The target was a bacterial DUF4387 domain-containing protein.

Target sequence: MATATQPLTAFAKVIRSKNSGPFELTFDVMFDEDAPYLFVKRSGVINVENVAAAYSIMASDVLVCTAFDAARAFKITIKRPVSSGDLMDRDVYGCQQHVPLTRLQIPA

Starting nanobody, numbered sequentially rather than by an antibody scheme: QLQLVESGGGLVQAGGSMRLSCAASRNQRRYDVGWHRQAPGKQRELVAKIFYEATYYADSVKGRFTISRDNTKNTVYLQMNSLKVEDTAVYYCAAEDLVTERTYWGQGTQVTVSS

Predicted complex (target, then binder):
Amino acid sequence: MATATQPLTAFAKVIRSKNSGPFELTFDVMFDEDAPYLFVKRSGVINVENVAAAYSIMASDVLVCTAFDAARAFKITIKRPVSSGDLMDRDVYGCQQHVPLTRLQIPA
Amino acid sequence: QLQLVESGGGLVQAGGSMRLSCAASRNQRRYDVGWHRQAPGKQRELVAKIFYEATYYADSVKGRFTISRDNTKNTVYLQMNSLKVEDTAVYYCAAEDLVTERTYWGQGTQVTVSS
């Protein structure tokens, strides 16, 4: 294997989501240690474009995509994906909607 | 200050194998650790690096070299297989402290591949 990426979950301690207002989802990506946090931050993979792609939404629907160094965390807020009603039935509190973020690939 | 000591270099026939070791004076989990090499008259080049389970390899060594880490020994390894004469170089271990952005270098180990 010449080059291997690793999913965001290899570095982040907690990735969770919740409804944060009318038609908004907020995700927290939290790290226990500075080094994996800084590695992921430096990679630039957590950005508006990649979040939009992961959720099949427009970049303008990514309302917040911000790193908080003191908390070793990223906060991401998006407009809820508009699809055939499937999000409301699967997770009334949005707790399972973070799965696309867990698949973001972090290069070395 | 982190100290790095390379070992395992020497003379090997083309087609052979060799394993380099980079022993650190303390735990290197927070470090982005890599192997670089410099052949005579050439610029130093990154060969491979590792952080947690993420790895990178230069195109010239993909499929032949494998980087790995043993956290219990604070040691990073470079397994070099199918060696070629053009792999001849001084190999350096480097560890970047992701928190301070300082890079620590070992003194290097010579690898010579004879035809």

Every structure and binding outcome here was predicted by computation, and none was measured in an assay.

## Design 1: E53→Y

We began in the binder's CDR2 loop, where E53 lay against the target's Q6 and hydrogen-bonded to it through its own backbone. As far as predicted binding went, E53→Y was severely detrimental. The model could no longer place the binder reliably, so we had no new contacts to inspect. Tyrosine could have made the same backbone bond, which suggested that the trouble was its bulk or the lost charge. The starting nanobody remained the current lead.

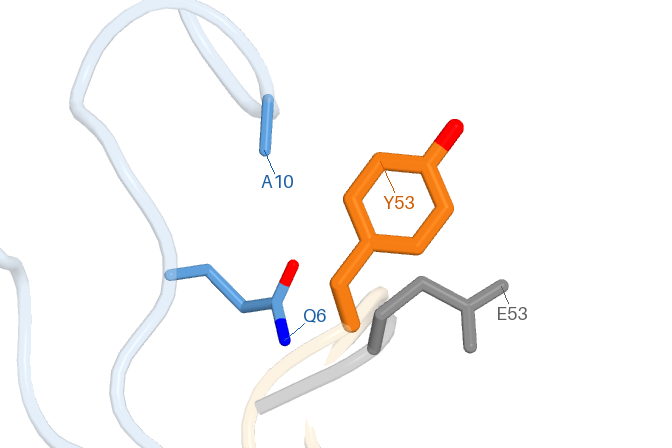
E53→Y overlaid on the earlier pose near target Q6 and A10, with the old side chain gray, the new one orange and target residues blue. Here and below, any dashes link polar atoms that lie close in one sampled model; the description keeps to bonds found in a majority of the models.

## Design 2: F51→Y

This edit added a hydroxyl to the binder's F51, whose ring nestled against target F11, A35, P36 and F39. By the model's reckoning, the variant was a far weaker binder than the current lead, and we set it aside. No trustworthy complex emerged. Those four helical residues formed a nonpolar patch, which probably offered a hydroxyl neither room nor a hydrogen-bond partner.

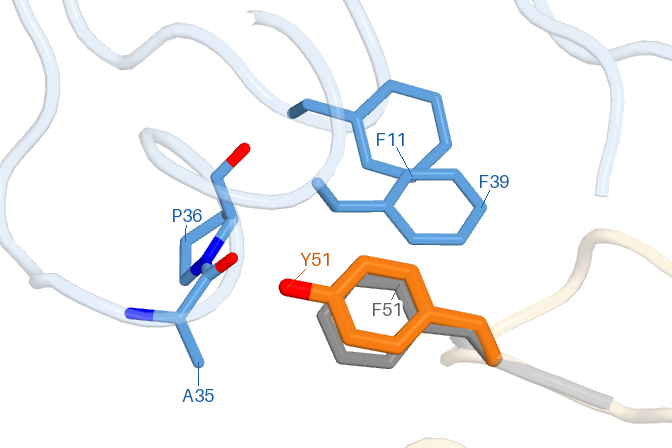
F51→Y overlaid on the earlier pose, with target F11, A35, P36 and F39.

## Design 3: Y52→G

Next door, the binder's Y52 rested on target F11 and P36, and glycine removed its side chain entirely. Predicted affinity fell steeply, and the edit was dropped. The binding mode became uncertain. Glycine presumably left that nonpolar surface uncovered, and it may also have loosened CDR2.

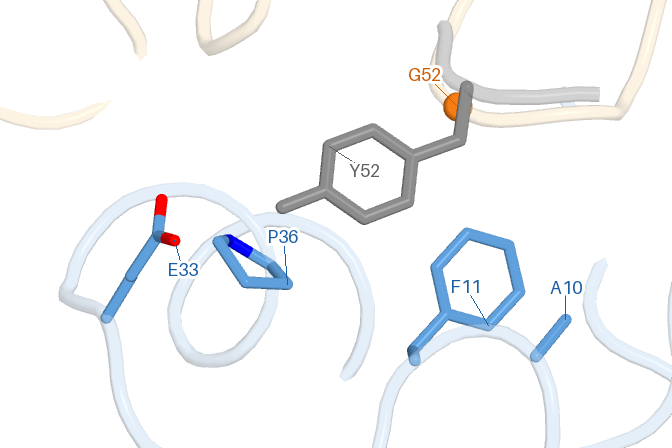
Y52→G overlaid on the earlier pose, with target A10, F11, E33 and P36.

## Design 4: Y52→D

Here the same tyrosine over target F11 and P36 became aspartate. In the prediction, Y52→D appeared highly detrimental to binding, so tyrosine stayed. Again there was no dependable structure. A short, charged side chain is a poor substitute for a ring against phenylalanine and proline, and the loss of that ring was the likeliest cause common to both edits.

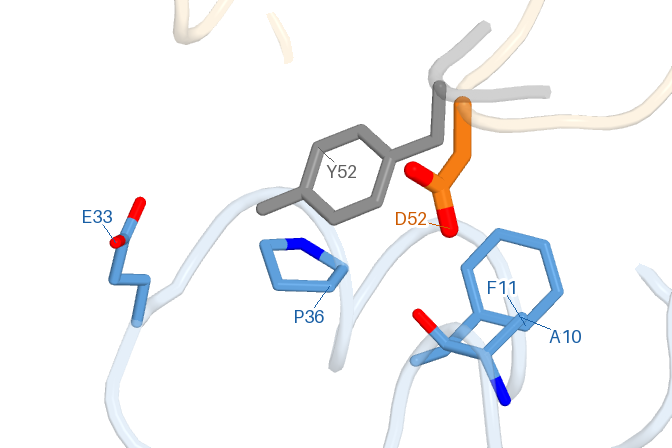
Y52→D overlaid on the earlier pose, with target A10, F11, E33 and P36.

## Design 5: L98→F

Over in CDR3, the binder's L98 leaned on target A35 and F39. Following L98→F, the target was expected to be bound far worse than by the current lead, and we kept leucine. The model settled on no clear arrangement. Both side chains are hydrophobic, so shape was the probable issue, with a rigid ring failing to fit where a branched chain had.

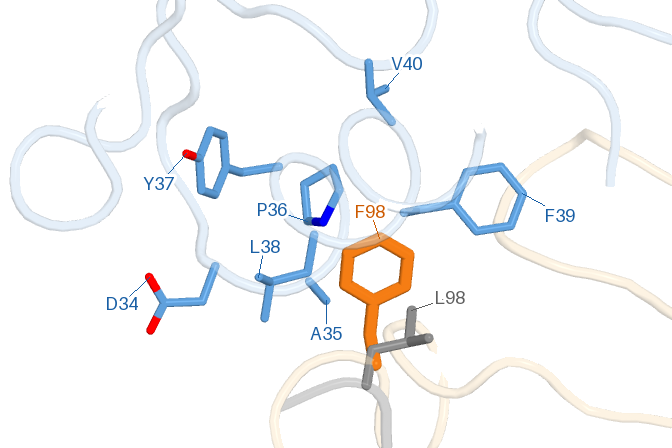
L98→F overlaid on the earlier pose, with target residues D34 through V40.

## Design 6: R30→N

In CDR1, the binder's R30 only grazed target A35. For predicted binding, R30→N was beneficial, and this variant became the current lead. N30 hydrogen-bonded to target E33 and sat against A35, while the binder's A54 gained contact with target Q6. A compact polar side chain apparently suited this spot better than a long, flexible one, even with an acidic partner nearby.

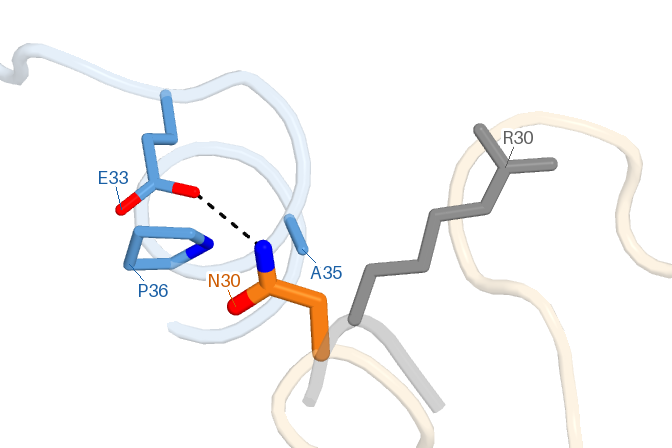
R30→N, with target E33, A35 and P36.

## Design 7: K49→Y

The binder's K49, in CDR2, held its positive charge close to that of target R42, and tyrosine replaced it with a neutral ring. The model rated this variant a much weaker binder than the current lead, so lysine stayed. The complex could not be positioned with confidence. Any relief from repulsion was seemingly outweighed, perhaps because the broad ring fitted poorly in place of a slender chain.

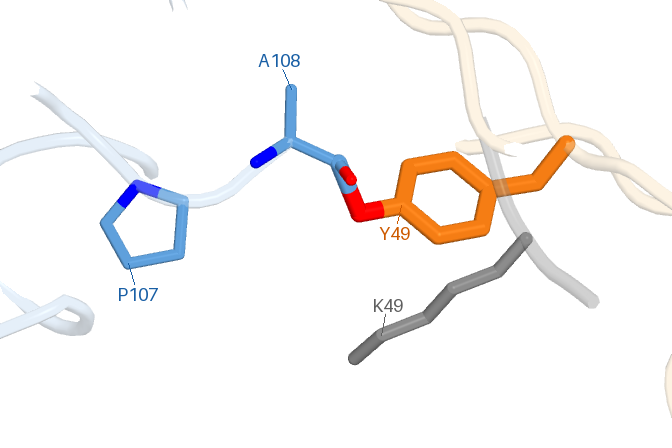
K49→Y, with target P107 and A108.

## Design 8: F51→I

We returned to the binder's F51, on the patch of target F11, A35, P36 and F39, this time with isoleucine. Computed affinity dropped sharply, and the current lead stood. There was no reliable complex to examine, but hydrophobicity alone seemed insufficient. Isoleucine probably lacked the reach and flat face needed to span the patch.

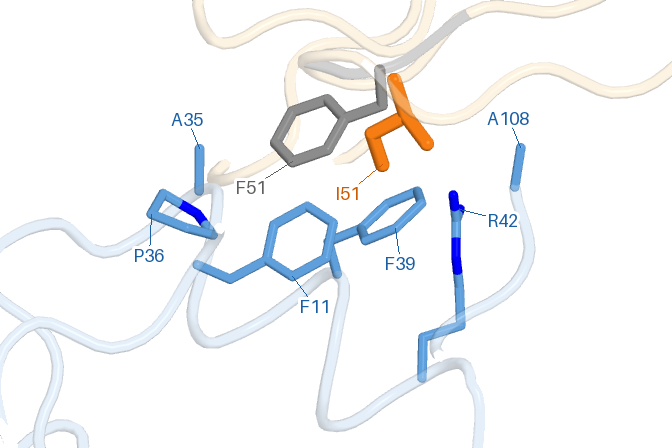
F51→I overlaid on the earlier pose, with target residues including F11, A35, P36 and F39.

## Design 9: E96→D

The binder's E96, in CDR3, formed a salt bridge with target R42, and aspartate kept the charge on a shorter arm. E96→D appeared detrimental to modelled binding and was not kept.

D96 made no lasting contact with the target. The bridge from binder D32 to R42 also went, as did the contact between binder A54 and target Q6. Instead, R42 bonded to the backbone of binder L98 and paired with binder E101. The cost may have come from this wider rearrangement more than from any single bridge.

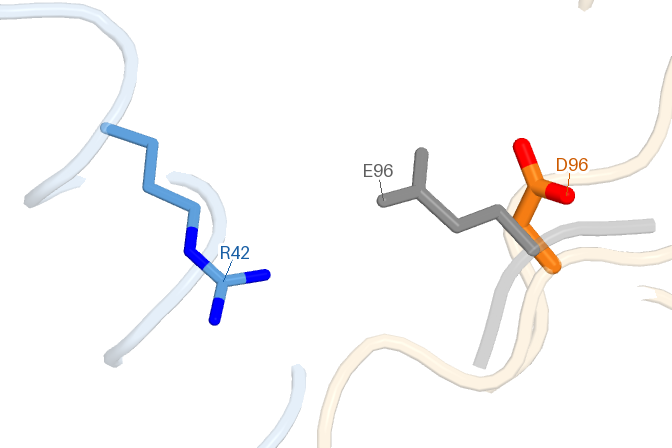
E96→D, with target R42.

## Design 10: T55→N

The binder's T55 hydrogen-bonded to the backbone of target A2 and A4, and also paired with A4 backbone to backbone. After T55→N, binding was predicted to be far poorer than with the current lead, and we moved on without it. No convincing arrangement was found. Threonine's branched shape and hydroxyl may have helped align this version of CDR2 with the target's N-terminal stretch.

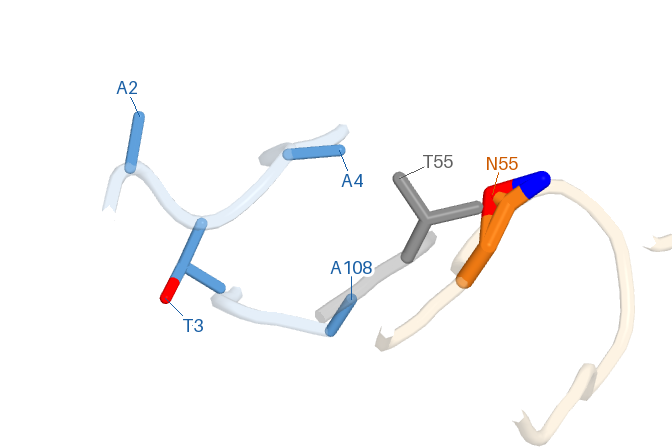
T55→N, with target A2, T3, A4 and A108.

## Design 11: F51→N

This edit put a small amide where the binder's F51 met target F11, A35, P36 and F39. In terms of predicted binding, it was strongly detrimental and was discarded. The binder's placement was unresolved. With tyrosine, isoleucine and asparagine all faring badly, the patch seemed to call for a side chain both aromatic and wholly nonpolar.

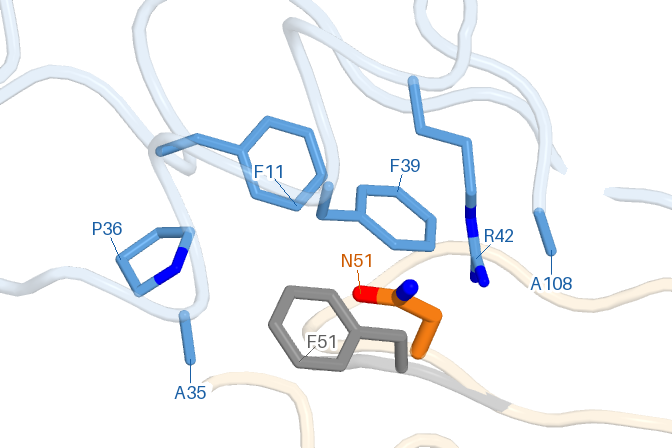
F51→N overlaid on the earlier pose, with target residues including F11, A35, P36 and F39.

## Design 12: T55→Y

Tyrosine now replaced the binder's T55, with its hydrogen bonds to the backbone of target A2 and A4. As the model saw it, the variant bound far more weakly than the current lead, which kept its place. It yielded no credible complex. As with asparagine, losing threonine's hydroxyl or shape may have been more than this particular binder could absorb.

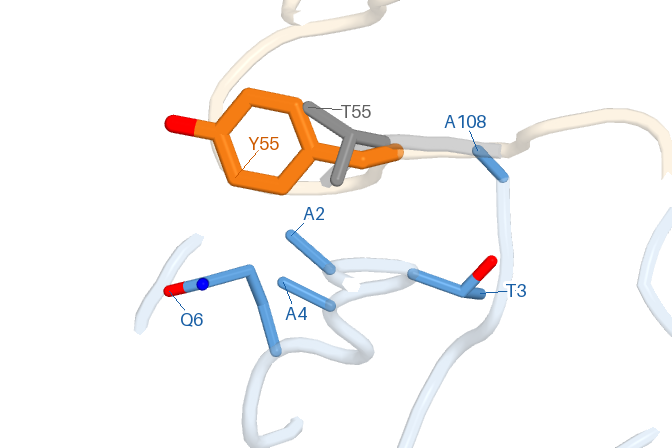
T55→Y overlaid on the earlier pose, with target A2, T3, A4, Q6 and A108.

## Design 13: Y57→T

Further along CDR2, the binder's Y57 lay against target A2 and T3, with its backbone hydrogen-bonded to T3. With Y57→T, predicted affinity went up, and the current lead became R30→N/Y57→T. Yet T57 merely brushed target M1 and T3, so the contacts did not explain the gain. Possibly the smaller side chain let the target's N-terminus settle more comfortably.

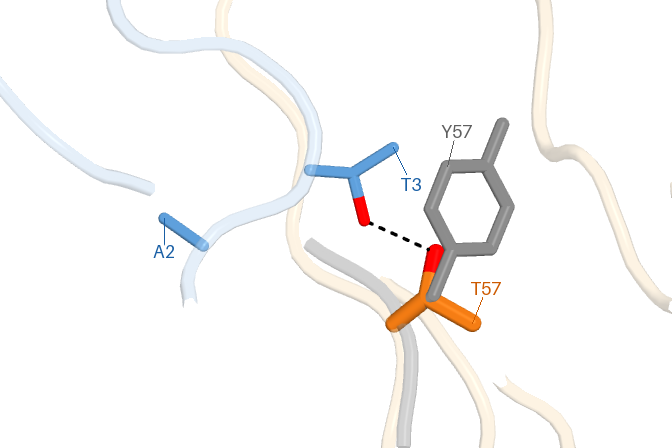
Y57→T, with target A2 and T3.

## Design 14: D32→L

The binder's D32, in CDR1, made a salt bridge with target R42, which leucine could not form. In the calculation, D32→L appeared beneficial to binding, making R30→N/D32→L/Y57→T the current lead.

L32 only skimmed target F39 and R42. However, binder K49 now rested on target A108 and was no longer near the like charge of R42. The benefit may therefore have been indirect, or may have come from not having to strip water from a carboxylate beside a nonpolar patch.

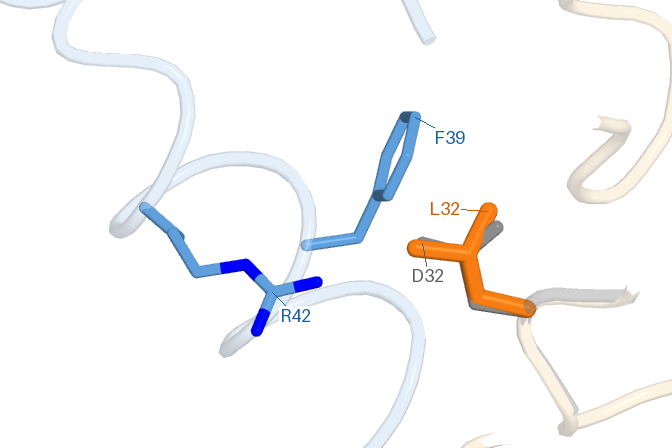
D32→L, with target F39 and R42.

## Design 15: T55→Y

In the current lead, the binder's T55 paired backbone to backbone with target A4 and made a further hydrogen bond to that residue's main chain. Following T55→Y, the target was predicted to be bound about as well as before, and the current lead was unchanged.

Y55 kept the backbone pairing and lay along target A2, T3 and A4. Binder T57 gained a backbone pairing with A2, while binder A54 lost contact with target F39. The same edit had been very costly in design 12, so Y57→T, D32→L or both had apparently made this position more forgiving.

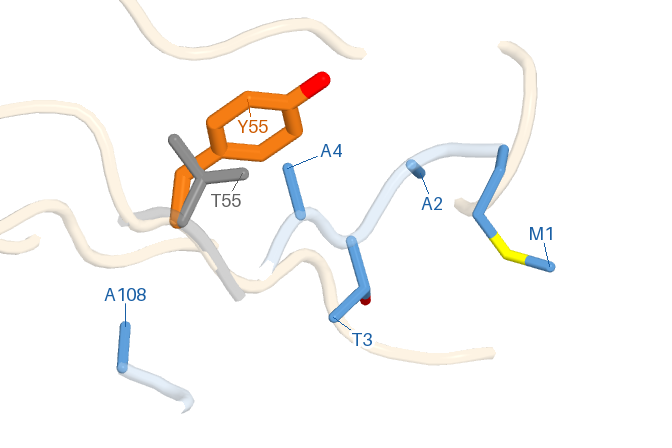
T55→Y, with target M1, A2, T3, A4 and A108.

## Design 16: Y56→F

This edit removed the hydroxyl from the binder's Y56, which had only glancing contact with target T3 and A108. As far as modelled binding went, it was neutral, and we did not carry it forward. F56 was similarly peripheral, just reaching target A2, T3 and A108, so the hydroxyl probably contributed little.

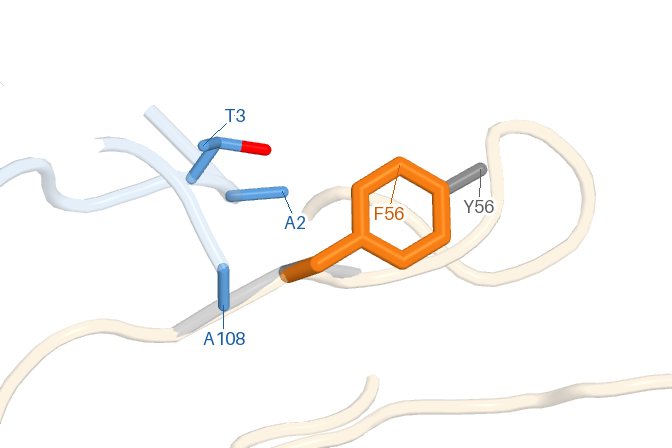
Y56→F, with target A2, T3 and A108.

## Design 17: K49→T

The binder's K49, by now resting on the target's C-terminal A108, was shortened to threonine. By the model's estimate, the variant was a weaker binder than the current lead, so lysine was retained. T49 scarcely reached A108. Taken with the earlier tyrosine result, this suggested a need for a long, flexible side chain, though lysine's charge may have mattered too.

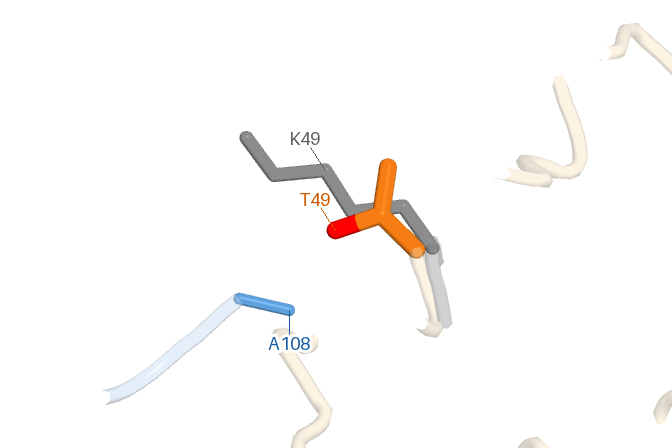
K49→T, with target A108.

## Design 18: T57→M

In the current lead, the binder's T57 touched target A2 and hydrogen-bonded to its backbone, while its own backbone bonded to target T3. With T57→M, computed affinity stayed about level, and threonine was kept. M57 preserved the backbone bond and lay against T3 instead of A2. One modest contact seemed to have been traded for another.

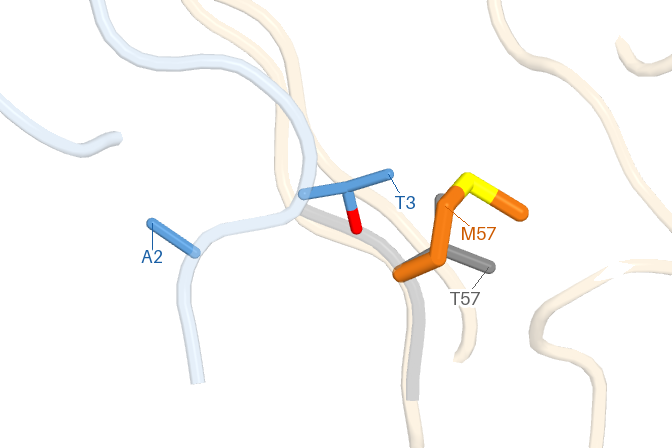
T57→M, with target A2 and T3.

## Design 19: E96→K

This edit reversed the charge of the binder's E96, the salt-bridge partner of target R42. E96→K appeared inconsequential for predicted binding and was not adopted. K96 found no stable partner on the target, and binder V99 lost contact with target L38.

The bridge thus seemed dispensable here, perhaps because lysine could turn toward solvent. The contacts did not settle why aspartate had cost more, although that edit was made before Y57→T and D32→L.

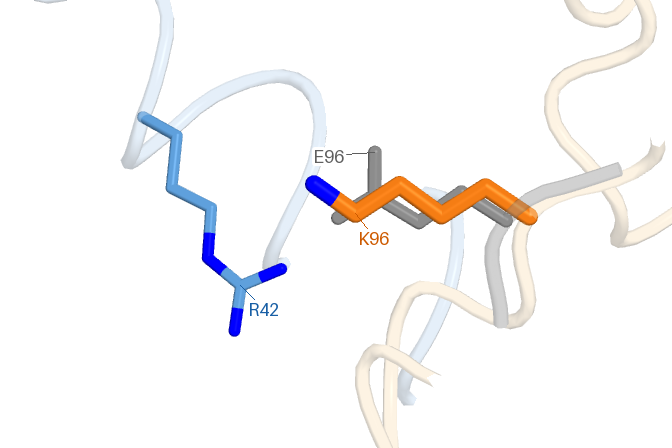
E96→K, with target R42.

## The overall best and what this target wanted

The best was design 14, carrying R30→N/D32→L/Y57→T. It was predicted to bind far better than the starting nanobody, and its interface was modelled with confidence.

Its sequence: QLQLVESGGGLVQAGGSMRLSCAASRNQRNYLVGWHRQAPGKQRELVAKIFYEATYTADSVKGRFTISRDNTKNTVYLQMNSLKVEDTAVYYCAAEDLVTERTYWGQGTQVTVSS

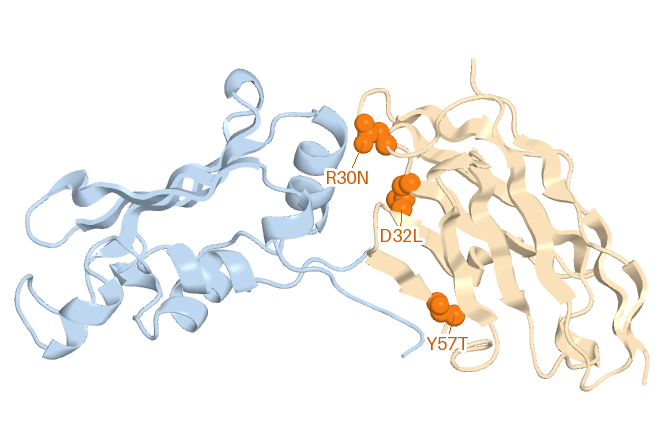
The whole final complex, with the target pale blue, the binder pale orange and the side chains from R30→N/D32→L/Y57→T as orange spheres.

Above all, the predictions favored a closely fitted nonpolar cover for target F11, A35, P36 and F39. On the binder, that meant phenylalanine at 51, the tyrosine ring at 52 and leucine at 98. Every replacement tried at these positions was very costly, even the conservative ones.

Along the target's N-terminal stretch, they favored keeping binder E53 beside target Q6 and the backbone pairing of binder 55 with target A4. Threonine was the safest choice at 55, with tyrosine tolerated only in the later background. At binder 57, threonine was preferred to tyrosine, and methionine did about as well as threonine.

Around that core, the predictions favored a compact hydrogen-bonding asparagine at binder 30 facing target E33, leucine over aspartate at binder 32, and lysine's long chain at binder 49 reaching target A108. Salt bridges to target R42 were a poor guide, since one was removed with a predicted gain and another with little change. The things to avoid in the binder were new aromatic bulk at 49, 53 or 98, shorter side chains such as threonine at 49 or aspartate at 96, and any loss of fit over the target's nonpolar patch.